# Designing a nanobody against a bacterial MIP18 family-like protein

## The target surface

The target is a bacterial MIP18 family-like domain-containing protein. The binder covers a largely nonpolar patch of its helices and loops, where prolines, leucines, a methionine and a tyrosine lie alongside a few acidic side chains.

Target sequence: MKLREKIIQRLKEVIDPETLVDVVSMGLIKNLNVTEEGNVSLEFQPSSSVCPLALPLALDIENALKTLSEIRDLSVTIRDHQMAVELNRYLKKERE

The binder is a nanobody of 112 residues, with three variable loops (CDR1, CDR2 and CDR3) on a supporting framework.

Starting design: EVQLVESGGGLVQAGGSLRLSCVASGISVEDSVLAWYRQPPGNERDWVATIVLPFTFYADSVKGRFTVSRDNAKNTLYLQMNSLEPEDTATYYCWDYRRRIWGQGTLVTVSS

Backbone model:
Amino acid sequence: MKLREKIIQRLKEVIDPETLVDVVSMGLIKNLNVTEEGNVSLEFQPSSSVCPLALPLALDIENALKTLSEIRDLSVTIRDHQMAVELNRYLKKERE
Amino acid sequence: EVQLVESGGGLVQAGGSLRLSCVASGISVEDSVLAWYRQPPGNERDWVATIVLPFTFYADSVKGRFTVSRDNAKNTLYLQMNSLEPEDTATYYCWDYRRRIWGQGTLVTVSS
């Protein structure tokens, strides 16, 4: 199975607790890029610009993908949220 | 077993204040994503506030009047409600994001 397919399957395990639907099926994963070197980037678009669960879902996405040893570098960016700048700054400063 | 128990509700005059408590067991409030919701009589449950350190989020209708805080030693989440209005009348619920668990609620009645 290619890395891109493994990423999509792993992200289907991440469930939005308000809808009980996975983040892939809800269309919340945007611009997924995977290089041959294992560099992975994606954008997470919360269901609304005021979603109070944007940060915990973004962390769930990061943690799910960190279990894939083939990923050398991972970048998850929140988009289209009123606090995106602050939340993305926090994600970059995240402790282990 | 994870359990959330709300308390502190009651009857209060418009303009008054109340502090609600949500005591947790089986989880640590320090490490949890927790929220307050409320259900006005005859209406659906509405989101009020969420805490996910270091951030707190509030519904527009309560911003500036309500404050979420926690006491890790007592494993308790608080909702400080100031400048209460009759439209704040509702049963208030504590909710845990990870386990999808609700408390049983505490009734707040604001009289004019």

All structures and effects described here come from a structural model and remain unverified by experiment. Numbering runs sequentially along each chain and follows no antibody scheme. Mutations always refer to the binder, and each step is made on the running best and compared with it.

## Step 1: L53V/R98H

Binder L53, in CDR2, makes a backbone hydrogen bond to target Y90. Binder R98, in CDR3, forms a salt bridge with target D60.

Predicted affinity for the variant stays about the same, and neither mutation is kept. The valine only grazes Y90, and the histidine hardly reaches D60. The contacts do not explain why these losses cost so little.

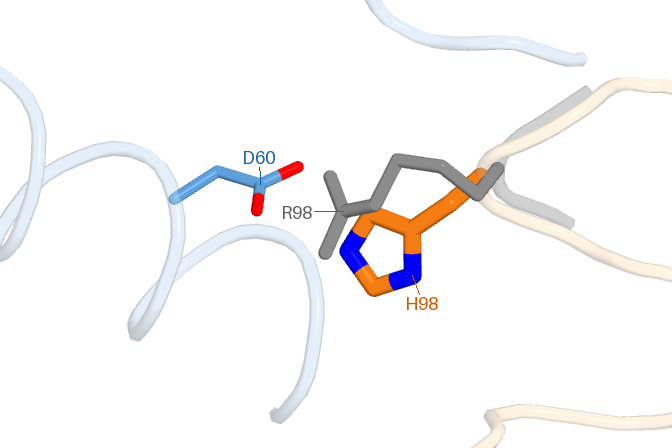
R98H beside target D60, with the old side chain in gray, the new one in orange and the target in blue. In every panel, a dashed line is a polar contact in that particular model; the description keeps to bonds found in a majority of the models.

## Step 2: S28N/R99S

Neither S28 in the binder's CDR1 nor R99 in its CDR3 touches the target steadily.

S28N/R99S renders the binder more potent in the prediction and becomes the running best. The new residues make no steady contact either, so any effect is presumably indirect, perhaps through loop shape or charge. Their contributions cannot be separated.

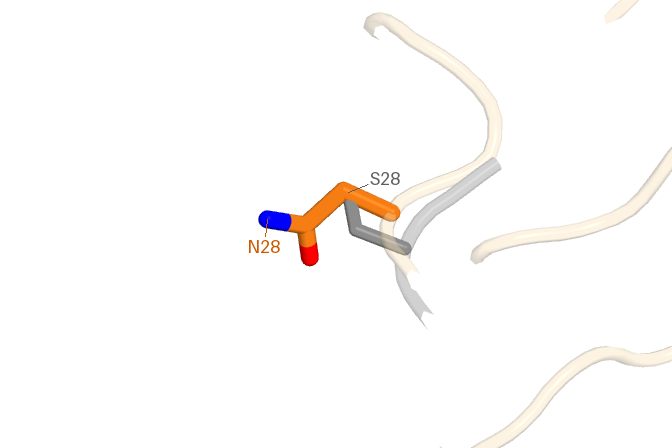
S28N, with no target residue close enough to be drawn.

## Step 3: V52F/F57K

Both positions lie in CDR2. Binder V52 rests against target L55 and P56, and binder F57 against target P52 and M83.

The predicted outcome is a large loss of affinity, and the pair is dropped. The model cannot place the variant reliably, so its contacts are unknown. Phenylalanine may crowd position 52, while lysine puts a charge against nonpolar partners. Either could be responsible.

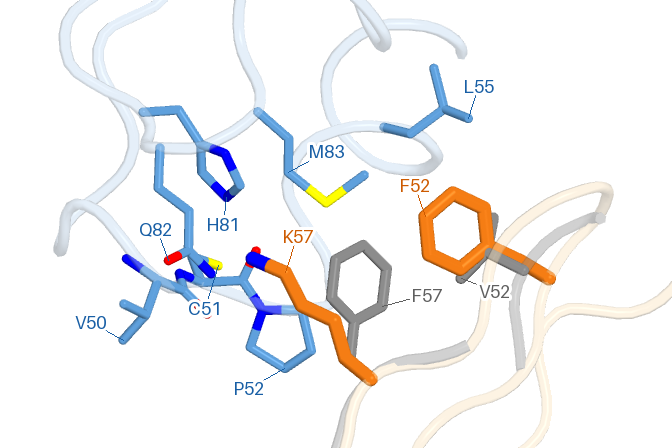
V52F/F57K laid onto the earlier design's pose, near target P52, L55, H81 and M83.

## Step 4: F55L

Binder F55, in CDR2, nestles among target L55, M83, E86, L87 and Y90.

Probably, F55L leaves the binder holding the target far less tightly, so phenylalanine stays. No dependable binding arrangement emerges. Leucine is also hydrophobic, which suggests that this site needs the size and flat shape of the ring as well as its nonpolar character.

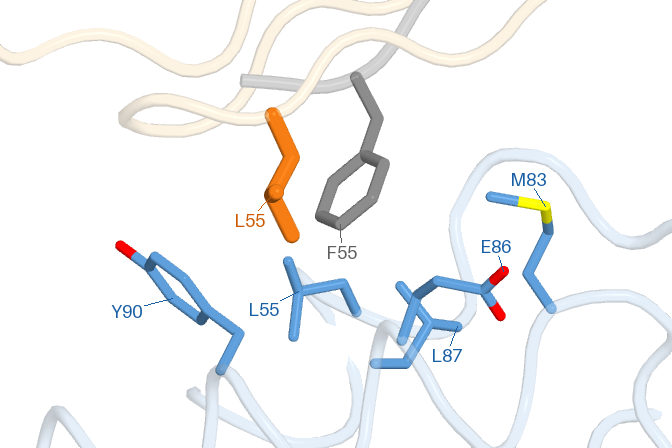
F55L among target L55, M83, E86, L87 and Y90.

## Step 5: F55V/Y97N

Binder F55 fills the site just described. Binder Y97, in CDR3, lies against target P17, L53 and P56 and hydrogen-bonds to target D60.

Predicted binding goes down sharply, and both mutations are discarded. The variant's position on the target is uncertain. Valine is smaller than the leucine of step 4 and could account for the loss by itself, so we learn little about asparagine at 97.

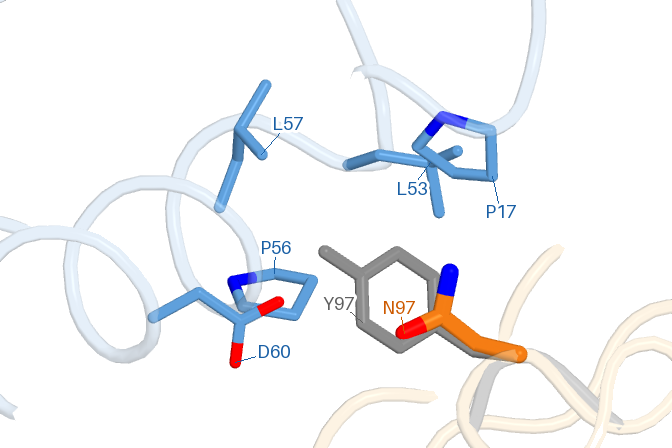
Y97N laid onto the earlier design's pose, near target P17, L53, P56, L57 and D60.

## Step 6: V52A/P54E

In the binder's CDR2, V52 touches target L55 and P56, while P54 leans on target Y90.

The model calls binding improved, and V52A/P54E joins the running best. A52 has no steady target contact, and E54 still leans on Y90. Nearby, binder T50 now packs against target P52, and binder L53 against target Y90. A smaller side chain and the removal of a rigid proline may let the loop settle differently, although neither mutation can be credited alone.

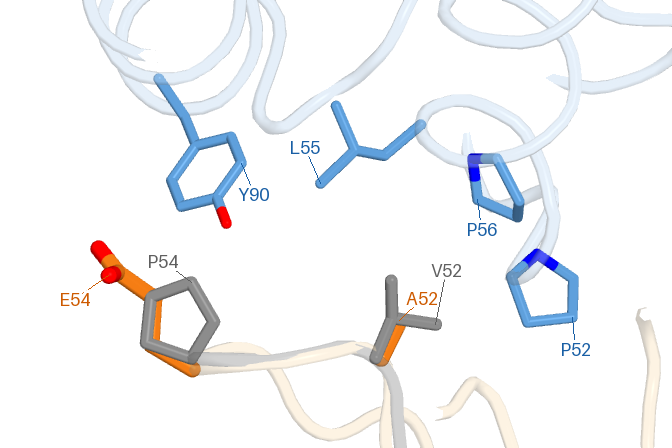
V52A/P54E with target P52, L55, P56 and Y90.

## Step 7: Y97Q/R98A

Binder Y97 covers target P17, L53, P56 and D60, hydrogen-bonding to the last. Binder R98 pairs its charge with the same aspartate.

Predicted affinity for the variant falls steeply, and it is set aside. The model finds no convincing placement. Losing the ring and both polar links to D60 together is a plausible cause.

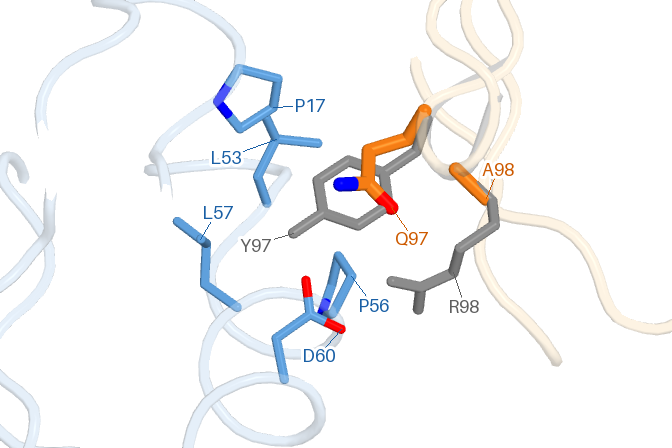
Y97Q/R98A laid onto the earlier design's pose, near target P17, L53, P56, L57 and D60.

## Step 8: R100A

Binder R100, in CDR3, lies against target P17.

R100A renders the binder neither more nor less potent, as far as the model can tell, and is not adopted. Alanine only brushes P17. The arginine's packing seems dispensable, perhaps because binder W95 and Y97 also cover that proline.

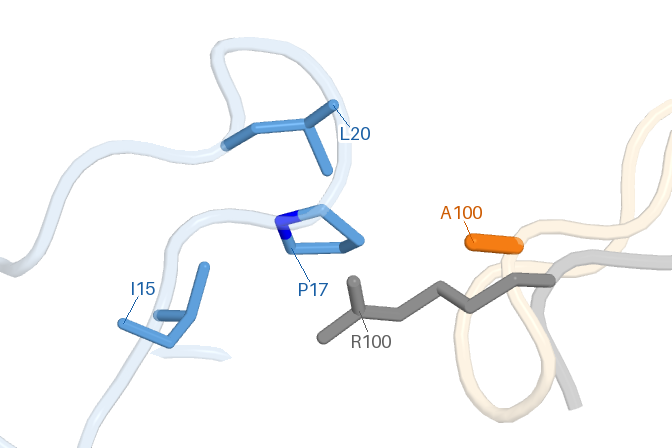
R100A near target I15, P17 and L20.

## Step 9: Y97M/R100L

Binder Y97 and R100 share target P17, and the tyrosine also reaches target L53, P56 and D60.

The predicted outcome is a severe loss of affinity, so the running best stands. The complex cannot be modelled with confidence. Since position 100 tolerates alanine, suspicion falls on Y97M, though leucine could bring problems of its own.

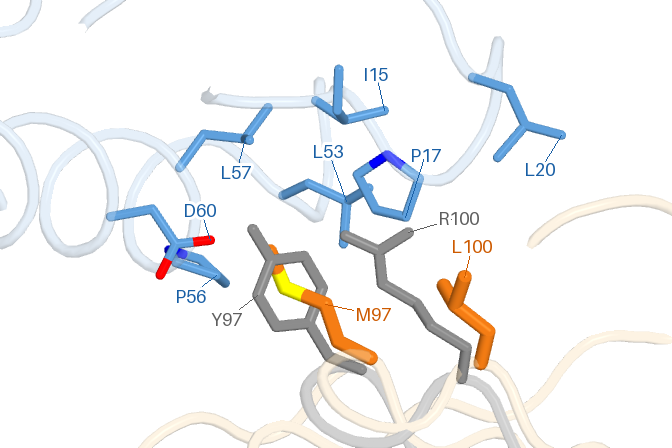
Y97M/R100L near target I15, P17, L53, P56 and D60.

## Step 10: R98T

Here the only residue changed is binder R98, the salt-bridge partner of target D60.

R98T probably leaves the binder attached much less tightly, and arginine is retained. No reliable pose is found. Threonine is short and uncharged, so it cannot replace the salt bridge. Yet histidine is tolerated in step 1, in a different background, so the lost bridge may be only part of the reason. Threonine's branching near the backbone might also disturb the loop.

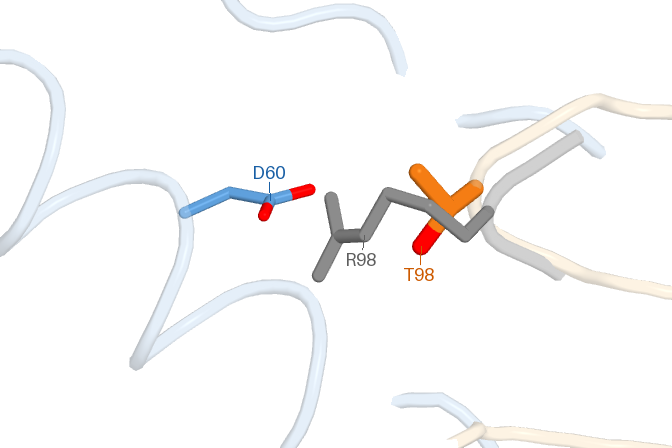
R98T beside target D60.

## Step 11: L53H

In the running best, the side of the interface around target Y90 includes a packing contact from binder L53.

Predicted binding goes up, and L53H is carried forward. The histidine packs against target L55, L59 and Y90 and hydrogen-bonds to Y90. A flat ring with polar nitrogens seems well suited to a site where leucines adjoin a tyrosine. Because this is a single mutation, the gain can be assigned to it.

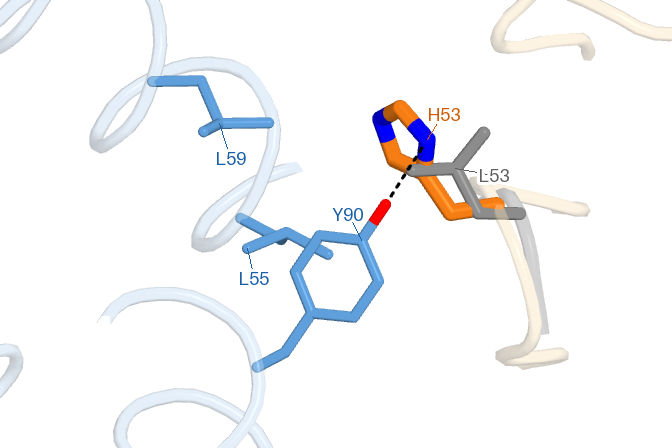
L53H with target L55, L59 and Y90.

## Step 12: F55Y/Y97W

Binder F55 sits among target L55, M83, E86, L87 and Y90. Binder Y97 spans target P17, L53, P56 and D60.

The model calls binding greatly weakened relative to the running best, and neither mutation is kept. It offers no trustworthy pose. Both residues remain aromatic, but one adds a hydroxyl to a mostly nonpolar site, while the other gains bulk and loses its hydroxyl. Either change might spoil a close fit.

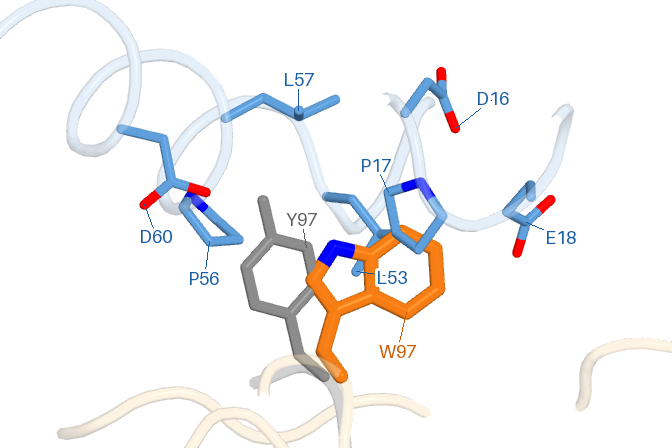
Y97W laid onto the earlier design's pose, near target P17, E18, L53, P56 and D60.

## Step 13: Y97V/R98N

Binder Y97 and R98 both engage target D60, and the tyrosine also covers target P17, L53 and P56.

Predicted affinity for the variant drops a long way, and it goes no further. Its binding geometry is unresolved. As in step 7, the replacements probably lack the reach to cover the nonpolar patch and hold the aspartate.

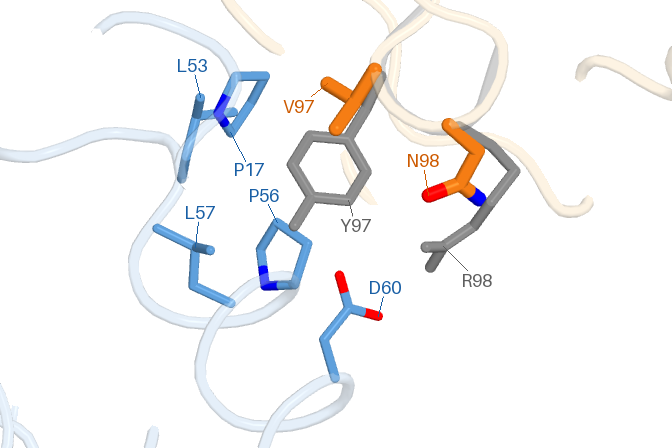
Y97V/R98N laid onto the earlier design's pose, near target P17, L53, P56, L57 and D60.

## Step 14: H53V/E54P

Binder H53 contacts target L55, L59 and Y90, with a hydrogen bond to Y90. Binder E54 rests on that same tyrosine.

H53V/E54P is predicted to render the binder less potent, so H53 and E54 remain. The restored proline still packs against Y90, but valine scarcely touches it and loses the other contacts. This fits the value of histidine seen in step 11, although the proline may contribute.

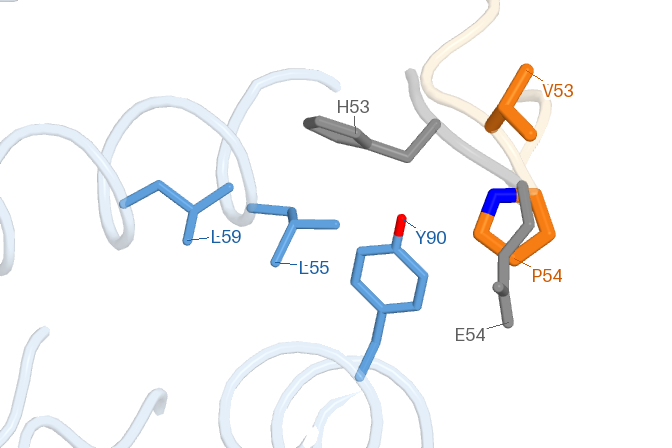
H53V/E54P with target L55, L59 and Y90.

## Step 15: Y97M

This mutation from step 9 now appears alone, replacing the binder ring that contacts target P17, L53, P56 and D60.

The predicted outcome is a large loss of affinity, and tyrosine stays. The model cannot settle on a pose, showing that changing position 97 is enough to upset it. Flexible methionine presumably replaces neither the flat packing face nor the hydroxyl that bonds to D60.

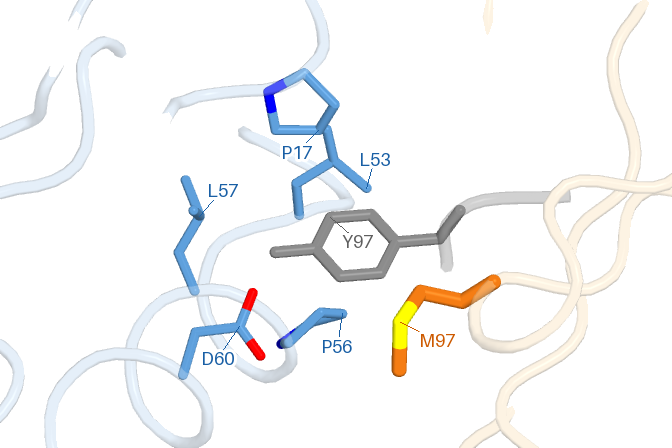
Y97M near target P17, L53, P56, L57 and D60.

## Step 16: V33Y/F57G

Binder V33, in CDR1, touches target P56. Binder F57 covers target P52 and M83.

Probably, V33Y/F57G leaves the binder gripping the target far less tightly, and the pair is rejected. No placement is convincing. Tyrosine may be too large at 33, and glycine removes the side chain at 57 altogether. Both variants lacking F57 fare badly, but each carries a second mutation.

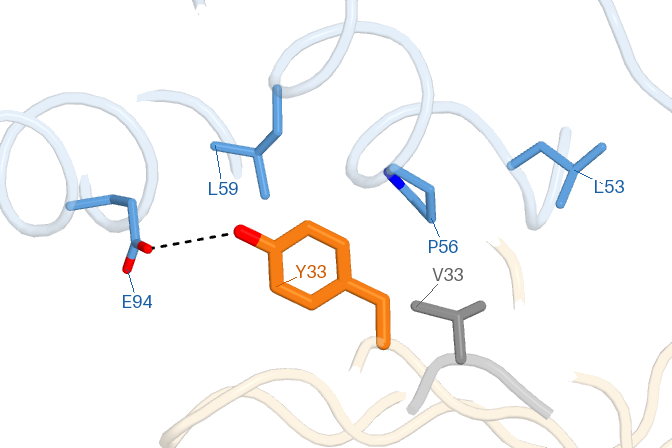
V33Y near target L53, P56, L59 and E94.

## Step 17: T50Y/Y97W

Binder T50, in CDR2, packs against target P52. Binder Y97 joins the nonpolar patch of target P17, L53 and P56 to target D60.

Predicted binding goes down steeply, leaving the running best unchanged. The pose is again uncertain. Tryptophan at 97 is shared with step 12 and is a likely culprit, but it is never tested alone, and tyrosine could also crowd position 50.

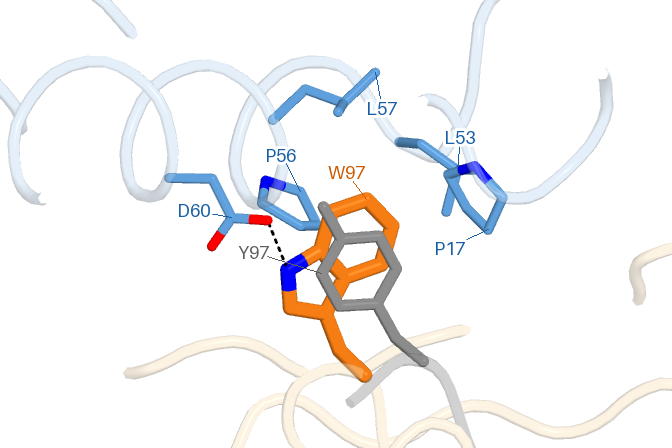
Y97W near target P17, L53, P56, L57 and D60.

## The final design

The best design overall comes from step 11 and carries S28N/V52A/L53H/P54E/R99S. It is predicted to bind far better than the starting design, and its interface is modelled with confidence.

Final design: EVQLVESGGGLVQAGGSLRLSCVASGINVEDSVLAWYRQPPGNERDWVATIAHEFTFYADSVKGRFTVSRDNAKNTLYLQMNSLEPEDTATYYCWDYRSRIWGQGTLVTVSS

Beyond the contacts already discussed, framework residue W47 of the binder packs against target P52, and binder W95 against target P17 and L53. Binder Y37 hydrogen-bonds to target E18, and binder R100 to the backbone of target I15.

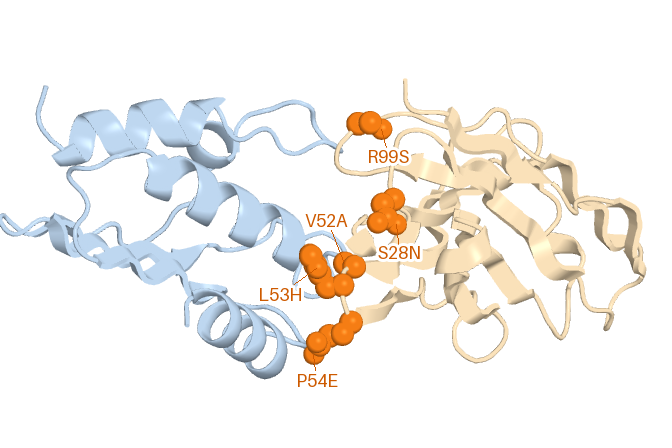
The whole final complex, with the target in pale blue, the binder in pale orange and side chains that differ from the start as orange spheres.

## What this target wants from a binder

The predictions favor two aromatic anchors. Phenylalanine at binder position 55 fits among target L55, M83, E86, L87 and Y90. Tyrosine at binder position 97 covers target P17, L53 and P56 while bonding to D60. Every variant that replaces either is predicted to bind much worse, and single mutations confirm the sensitivity of both positions within the model.

Around these anchors, the predictions favor histidine at binder position 53, combining packing with a hydrogen bond to target Y90. Arginine is the safest choice at 98, opposite target D60, although histidine is tolerated in one paired change. A52 with E54, and N28 with S99, are favored as pairs, while position 100 can lose its long side chain at little predicted cost.

The changes to avoid are aliphatic or small polar replacements for the anchors, and threonine at 98. On weaker evidence from paired mutations, the predictions also discourage enlarging either anchor, removing the ring of binder F57, or adding bulky aromatics at binder positions 33, 50 and 52.